# Changing an antibody Fv against a bacterial FeoA-like protein

The target is a bacterial ferrous iron transporter FeoA-like domain-containing protein, possibly just one domain of it. The site combines a face of beta strands, where charged and hydrophobic side chains mix, with the C-terminal tail.

Target sequence: MIRLSSCQEGDRVRIRKVEGEGIFKRRLQEMGMLKGAEIFIQKYAPLRDPMELVIKGYHLSIRVEEAEKILVQPLQRVRY

Starting Fv: VH: QVQLQQSGPDVVRPGVSVKISCKGSGYNFTNSEIHWVKQSHAKSLEWIGVIEVKKGKTKYNQKFKGKAAITVDKSSSTAYLELARLTSEDSAIYYCASLNLITSETYWGQGTSVTVSS VL: DIVLTQSPATLSVTPGDSVSLSCRASQTILDQLHWYQQKSHESPRLLIKYADSLESGIPSRFSGSGSGTDFTLSINSVETEDFGMYFCQQTLDTPFTFGAGTKLELK

Predicted complex (target, then binder):
Amino acid sequence: MIRLSSCQEGDRVRIRKVEGEGIFKRRLQEMGMLKGAEIFIQKYAPLRDPMELVIKGYHLSIRVEEAEKILVQPLQRVRY
Amino acid sequence: QVQLQQSGPDVVRPGVSVKISCKGSGYNFTNSEIHWVKQSHAKSLEWIGVIEVKKGKTKYNQKFKGKAAITVDKSSSTAYLELARLTSEDSAIYYCASLNLITSETYWGQGTSVTVSS
Amino acid sequence: DIVLTQSPATLSVTPGDSVSLSCRASQTILDQLHWYQQKSHESPRLLIKYADSLESGIPSRFSGSGSGTDFTLSINSVETEDFGMYFCQQTLDTPFTFGAGTKLELK
Repeated sequence: MIRLSSCQEGDRVRIRKVEGEGIFKRRLQEMGMLKGAEIFIQKYAPLRDPMELVIKGYHLSIRVEEAEKILVQPLQRVRY
Repeated sequence: QVQLQQSGPDVVRPGVSVKISCKGSGYNFTNSEIHWVKQSHAKSLEWIGVIEVKKGKTKYNQKFKGKAAITVDKSSSTAYLELARLTSEDSAIYYCASLNLITSETYWGQGTSVTVSS
Repeated sequence: DIVLTQSPATLSVTPGDSVSLSCRASQTILDQLHWYQQKSHESPRLLIKYADSLESGIPSRFSGSGSGTDFTLSINSVETEDFGMYFCQQTLDTPFTFGAGTKLELK
């Protein structure tokens, strides 16, 4: 497992765990950041924060410090 | 509505080649991989290979190298599977399947029957 | 190549029964295991991806579990439209491989 904040543009990952408590965790869950959700890392903003993601077919921006608390599994892809 | 439409059935003699088409519609074809799968008479499924549409890069199951060639025409949103020097062992149903690299959505074509008749 | 072994080869059931289908991998494939249904004369239909994620449009009576080498597809209260073949597939490493399938049939 790796942290979402360490992923590169073009990566696909699956959420394994969301760390943190209370309002922070609930907010992420309301945005669809749940165990098992698949994320595509579309790009980083020019200052490398926030990250732009695709989740459940919609675009979402997340701060790098928020992504630090999300543990993901990289999705295995064909290596060309 | 997403659709992968494959070319119709082929009945051919041994030793010739066939080219199967797989036309995608209703989605961004260039953001996808197109996989090809063989289903033989025992209902077994074998992965043949894949093409990443945007860059045209391919990867093959070693079993099918020299037999199968996968190509794509981006302008028509169509992928192709060419099977060379057919034998009776190549008689099967061939499927294309699309994986959207952004959304992870997967779609399958209807299949193309190839029958090699002596 | 990674070998997937499905068991049993055939399950004969009555509608309303609950069943479990097994898929075992020859080496760990993490959660990179997907389940397909195939009815006569149709293409495969994705049911479950990544071991336990239900595909959109698939009835909730289908569920998946497992990780590593031992995976299960469960159907709670089988319906008549559920009869057919079920395949598992791994996508950890190329060549991607399929199990030989389990036939779910009316008793």

The structures and the direction of each binding change are computed predictions, unconfirmed by measurement. Binder residues are marked VH or VL and numbered sequentially along each chain; unmarked residues belong to the target. Each mutant is built on and compared with the template, the best design so far.

## Mutant 1

Do VH Glu33Ile and VL Phe96Ile strengthen binding? No, predicted binding gets much weaker.

In the template, VH Glu33 hydrogen-bonds to Tyr80 and VL Phe96 rests against Val78. Isoleucine cannot make that bond and has less reach than phenylalanine. Either change may loosen the tail, but the mutant has no reliable pose to inspect.

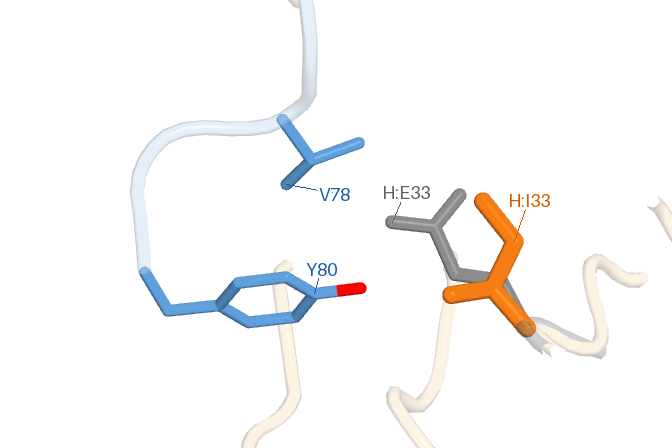
VH Glu33Ile overlaid on the template's pose near Val78 and Tyr80, with the old side chain gray, the new orange and target residues blue. Only one of the repeated predictions is pictured each time, with dashes for its possible hydrogen bonds; the text goes by what most predictions agree on, which may be fewer bonds.

## Mutant 2

If VH Glu52Arg and VH Ile102Phe were the only differences from the template, would binding remain the same? No, it is predicted to increase.

In CDR-H2, VH Arg52 keeps the contact with Tyr80 and adds a hydrogen bond to the Gly10 backbone. In CDR-H3, VH Phe102 covers Phe40 and Val54, as isoleucine did, and also reaches His59. Longer reach plausibly helps at either position. This mutant becomes the template.

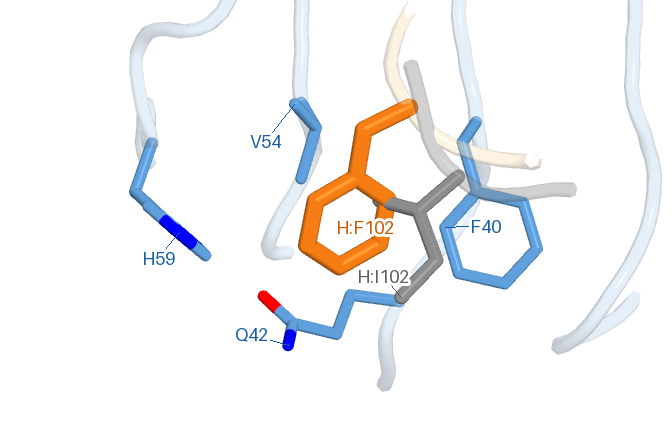
VH Ile102Phe with Phe40, Gln42, Val54 and His59.

## Mutant 3

How do VH Lys57Leu, VL Asp31Glu and VL Gln32Asn rate for affinity: positive, negative or null? Strongly positive, by prediction.

VH Leu57 replaces lysine against Tyr80, offering the ring an uncharged surface. In CDR-L1, VL Glu31 gives up the salt bridge to Arg14 but holds Arg16 and Gln73. VL Asn32 keeps a hydrogen bond to the Pro74 backbone and adds one to that of Leu75. The credit cannot be divided, and all three changes enter the template.

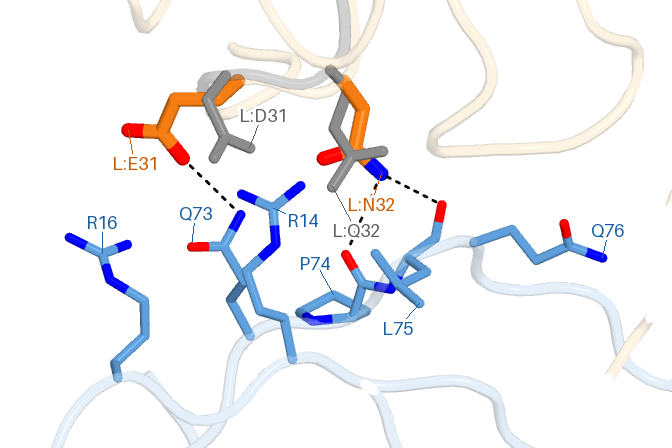
VL Gln32Asn and VL Asp31Glu with Arg14, Arg16 and Gln73 through Gln76.

## Mutant 4

Do VH Leu57Tyr, VH Ser104His and VL Thr91Met impair binding? Yes, modelled binding is badly impaired.

VH Ser104 hydrogen-bonds to Arg12 and Glu38, whereas the bulkier histidine keeps only Arg12. VH Tyr57 still meets Tyr80, and VL Met91, like threonine, only grazes the tail. Hydrogen bonds from VH Glu33 to Tyr80 and VH Arg52 to Gly10 disappear, suggesting that the added bulk unsettles the fit.

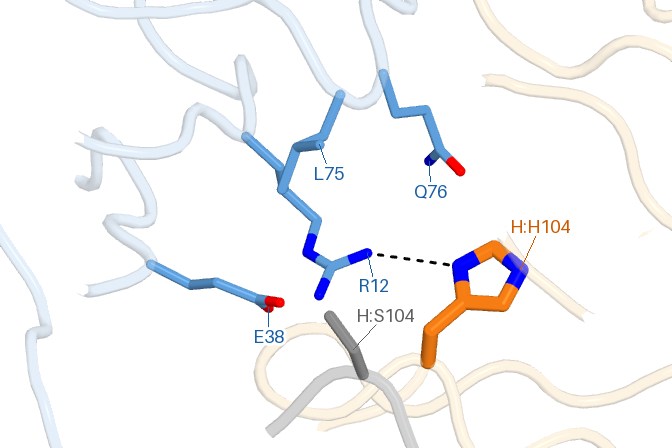
VH Ser104His with Arg12, Glu38, Leu75 and Gln76.

## Mutant 5

Do VH Phe102Ile and VL Phe96Leu strengthen binding? No, computed binding falls sharply.

VH Ile102 touches Val54 and Gly57 but misses Phe40, which the ring covered. VL Leu96 loses Val78 and finds no lasting partner. These smaller side chains probably leave hydrophobic surface uncovered.

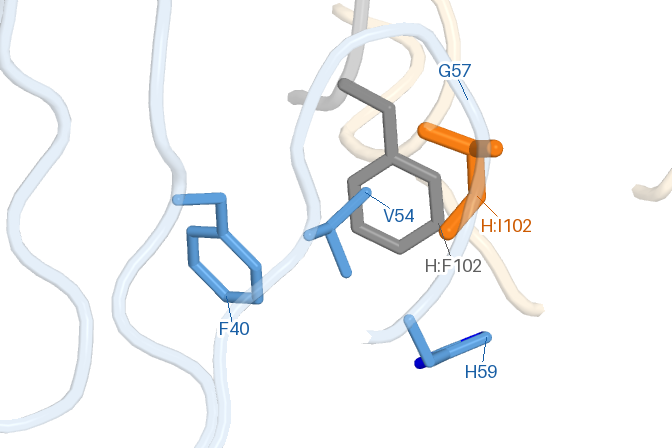
VH Phe102Ile with Phe40, Val54, Gly57 and His59.

## Mutant 6

With VH Leu101Thr, VL Asp93Tyr and VL Thr94Asp, would binding remain the same? No, it is expected to decrease greatly.

No dependable pose emerges, so only the template offers clues. Threonine shortens the VH Leu101 side chain lying against Phe40. In CDR-L3, tyrosine removes the charge that pairs VL Asp93 with Arg77, and aspartate puts a charge where VL Thr94 meets nonpolar Val78. Any of these could be costly.

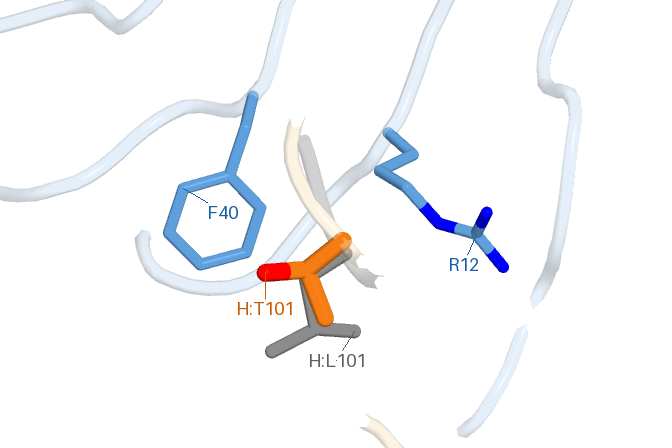
VH Leu101Thr with Arg12 and Phe40.

## Mutant 7

Are VH Val50Tyr and VH Ser104Thr positive, negative or null for affinity? The prediction is strongly negative.

VH Val50 sits against Tyr80, where a large ring may not fit. Threonine retains the hydroxyl that VH Ser104 offers Arg12 and Glu38, but adds a methyl group. Crowding is only a guess, since the mutant's pose is uncertain.

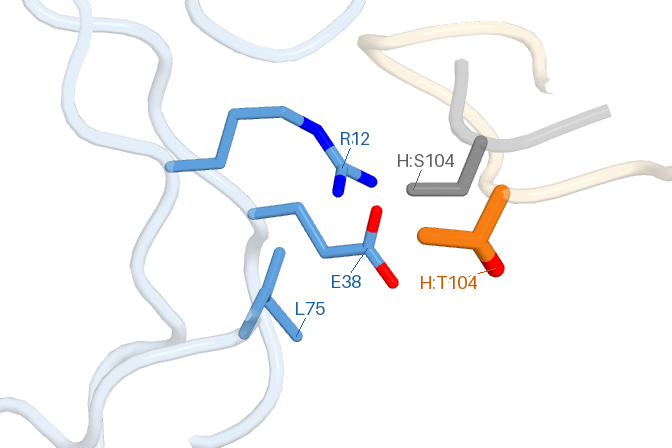
VH Ser104Thr overlaid on the template's pose near Arg12, Glu38 and Leu75.

## Mutant 8

Do VH Arg52Met and VH Leu57Val impair binding? Yes, predicted binding is impaired.

VH Met52 lies against Phe40 and Tyr80 but cannot replace arginine's hydrogen bond to Gly10. VH Val57 still touches Tyr80 with a shorter side chain. Elsewhere, VH Lys55 gains a salt bridge to Glu9 while VL Glu31 loses its own to Arg16. The gains apparently fail to cover the losses.

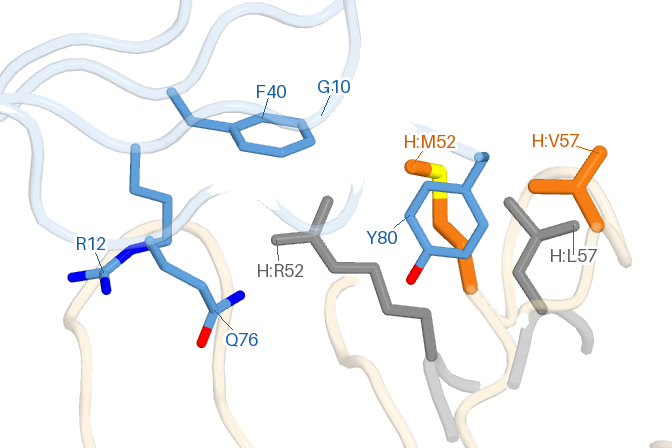
VH Arg52Met and VH Leu57Val with Gly10, Arg12, Phe40, Gln76 and Tyr80.

## Mutant 9

Do VH Arg52Thr and VL Glu31Asn strengthen binding? No, it is modelled as much weaker.

VH Thr52 keeps Tyr80 but no longer reaches Gly10. Neutral VL Asn31 preserves the hydrogen bond to Gln73 and forfeits the salt bridge to Arg16. Either loss may contribute, and the first echoes Mutant 8.

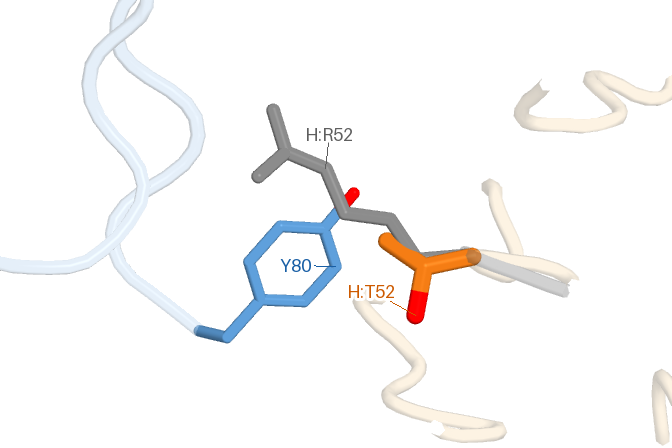
VH Arg52Thr near Tyr80, with the template laid onto the mutant's pose.

## Mutant 10

If only VH Asn100Tyr and VL Tyr50Gln set it apart from the template, would binding stay the same? No, computed binding increases.

VH Asn100 only brushes Arg12, and tyrosine there makes no lasting contact. In CDR-L2, VL Gln50 stays against Leu75 but gives up tyrosine's hydrogen bond to its backbone and the contact with Arg14. These local effects do not explain the gain.

Elsewhere, VH Phe102 gains His59 and a backbone hydrogen bond with Gly57, so CDR-H3 may settle better, even as VL Glu31 lets go of Arg16. Both changes join the template.

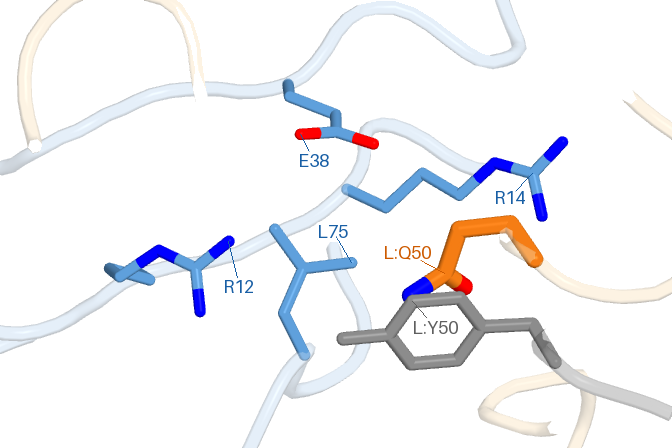
VL Tyr50Gln with Arg12, Arg14, Glu38 and Leu75.

## Mutant 11

How do VH Phe102Gln, VL Gln50Tyr and VL Thr91Val rate for affinity? Strongly negative, in the prediction.

VH Gln102 keeps Val54 and the Gly57 backbone bond but loses Phe40, Gln42 and His59. A polar amide seems a poor substitute for the ring. VL Tyr50 touches Leu75, as glutamine did. VL Val91 engages Gln76 through side chain and backbone, where threonine only skimmed it, without rescuing the mutant.

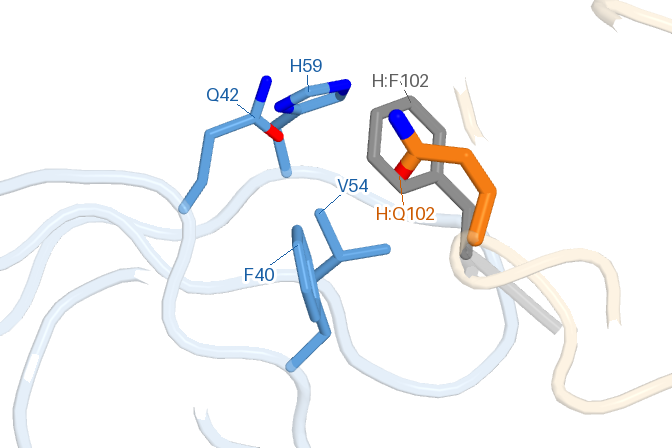
VH Phe102Gln with Phe40, Gln42, Val54 and His59.

## Mutant 12

Do VL Gln50Tyr, VL Thr91Val and VL Leu92Tyr impair binding? Yes, severely, according to the model.

VL Leu92 spans Gln76 and Arg77. Tyrosine adds a hydrogen bond to Arg77 but leaves Gln76, which VL Val91 now touches. VL Tyr50 still meets Leu75. VL Leu30 loses Gln73 and Pro74, and VH Lys59 its bond to the Arg79 backbone, so the tail may sit less well overall.

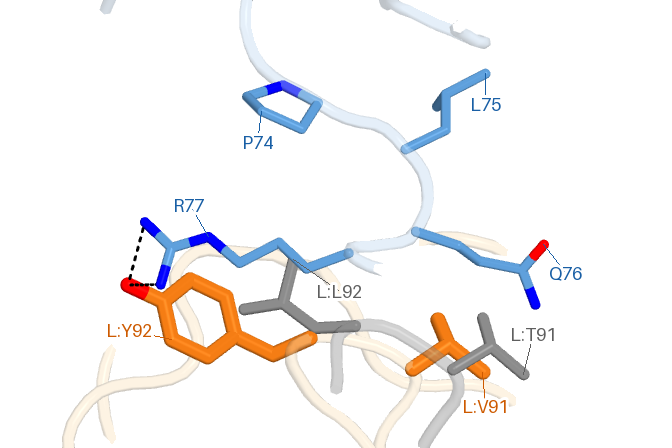
VL Leu92Tyr and VL Thr91Val with Pro74 through Arg77.

## Mutant 13

Do VH Tyr100Leu, VL Gln50Tyr and VL Leu92Asp strengthen binding? No, a steep drop is predicted.

VH Leu100, like tyrosine, has no stable partner. VL Tyr50 extends beyond Leu75 to Arg12, Arg14 and Glu38. VL Asp92 forms a salt bridge with Arg77 but loses leucine's nonpolar contact with Gln76 and Arg77 and its backbone bond to Arg77. VL Leu30 and VL Asn32 also release Pro74. The new polar contacts seem not to repay a looser tail.

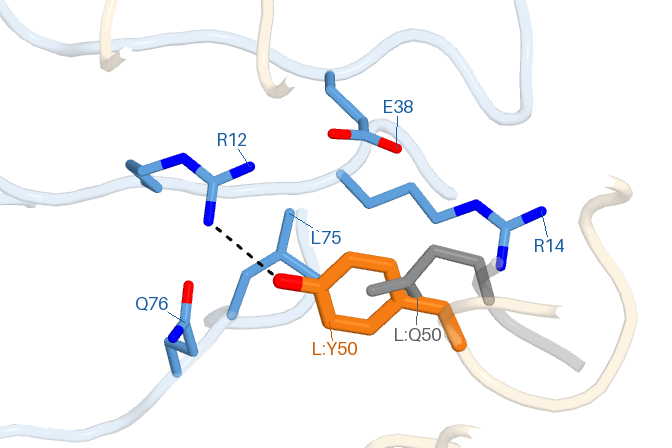
VL Gln50Tyr with Arg12, Arg14, Glu38, Leu75 and Gln76.

## Mutant 14

With VH Leu57Phe and VH Phe102Met, would binding remain the same? No, it is expected to decrease.

VH Phe57 meets Tyr80 as leucine did. VH Met102 retains Val54, His59 and the Gly57 backbone bond but loses Phe40 and Gln42. Hydrophobicity alone may not suffice here, since a flexible chain lacks the ring's broad face.

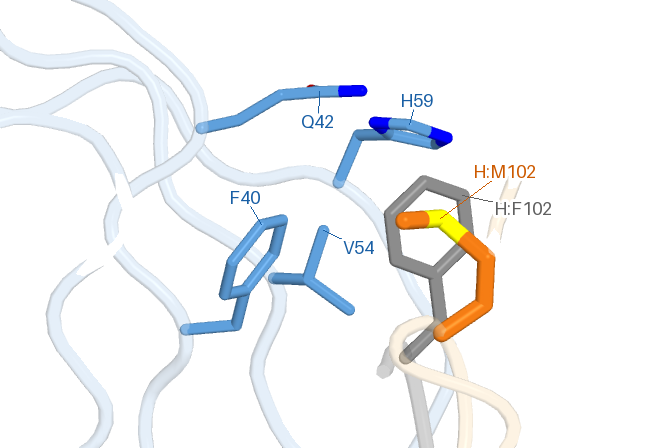
VH Phe102Met with Phe40, Gln42, Val54 and His59.

## Mutant 15

Are VH Arg52Asp, VH Lys54Glu and VL Gln50Tyr positive, negative or null for affinity? Markedly negative, as modelled.

VH Asp52 stays by Tyr80, adding a hydrogen bond through its backbone, but loses Gly10. Neither lysine nor glutamate at VH 54 holds the target. VL Tyr50 keeps Leu75 and bonds to Arg14 through its backbone. The pose shifts, with VH Leu101 leaving Phe40 and VH Phe102 losing its Gly57 bond, perhaps because the charge reversals disturb how VH sits.

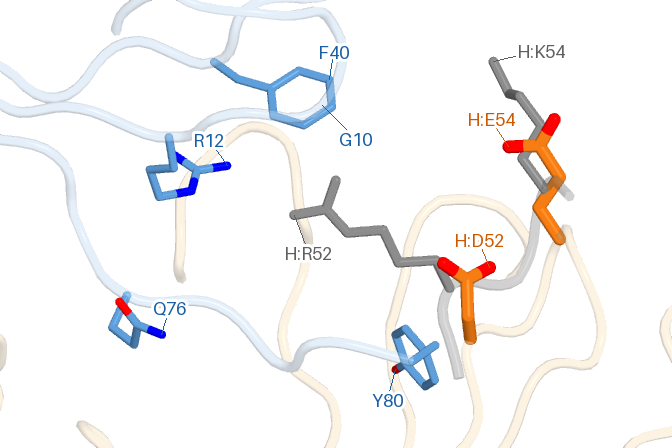
VH Arg52Asp and VH Lys54Glu with Gly10, Arg12, Phe40, Gln76 and Tyr80.

## What the target wants

The best design is Mutant 10, with a confidently modelled interface and predicted binding far better than the start. It carries VH Glu52Arg, Lys57Leu, Asn100Tyr and Ile102Phe, plus VL Asp31Glu, Gln32Asn and Tyr50Gln.

Final Fv: VH: QVQLQQSGPDVVRPGVSVKISCKGSGYNFTNSEIHWVKQSHAKSLEWIGVIRVKKGLTKYNQKFKGKAAITVDKSSSTAYLELARLTSEDSAIYYCASLYLFTSETYWGQGTSVTVSS VL: DIVLTQSPATLSVTPGDSVSLSCRASQTILENLHWYQQKSHESPRLLIKQADSLESGIPSRFSGSGSGTDFTLSINSVETEDFGMYFCQQTLDTPFTFGAGTKLELK

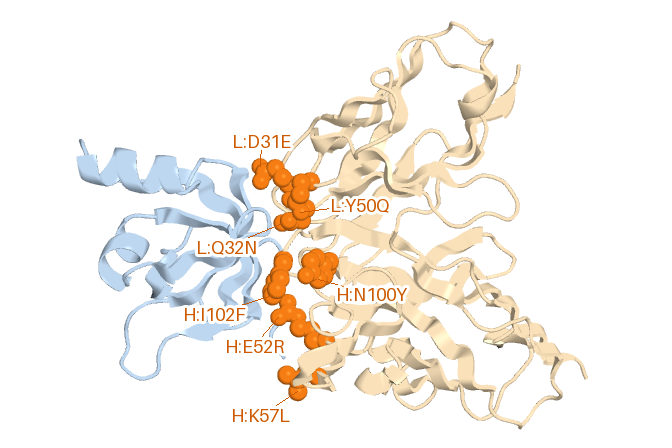
The final complex, target pale blue and binder pale orange, with side chains that differ from the start as orange spheres.

No change is tested alone, so preferences at single positions are inferences. On the strands, the predictions favor an aromatic ring at VH 102 over Phe40, Val54 and His59, with leucine beside it at VH 101. They also favor arginine at VH 52 to reach Gly10, and a small hydroxyl at VH 104 for Arg12 and Glu38.

Along the tail, they favor aliphatic VH Val50 and VH Leu57 against Tyr80, with VH Glu33 hydrogen-bonding to it. VH Lys59, VL Thr94 and VL Phe96 surround Val78, while VL Leu92 and acidic VL Asp93 hold Arg77. Polar VL Glu31, VL Asn32 and VL Gln50 suit the stretch from Gln73 to Leu75.

The predictions argue against replacing the rings at VH 102 and VL 96, enlarging VH 50 or VH 104, removing VH Arg52, or restoring tyrosine at VL 50. They also discourage chasing salt bridges to Arg14, Arg16 or Arg77 at the expense of a close fit along the tail.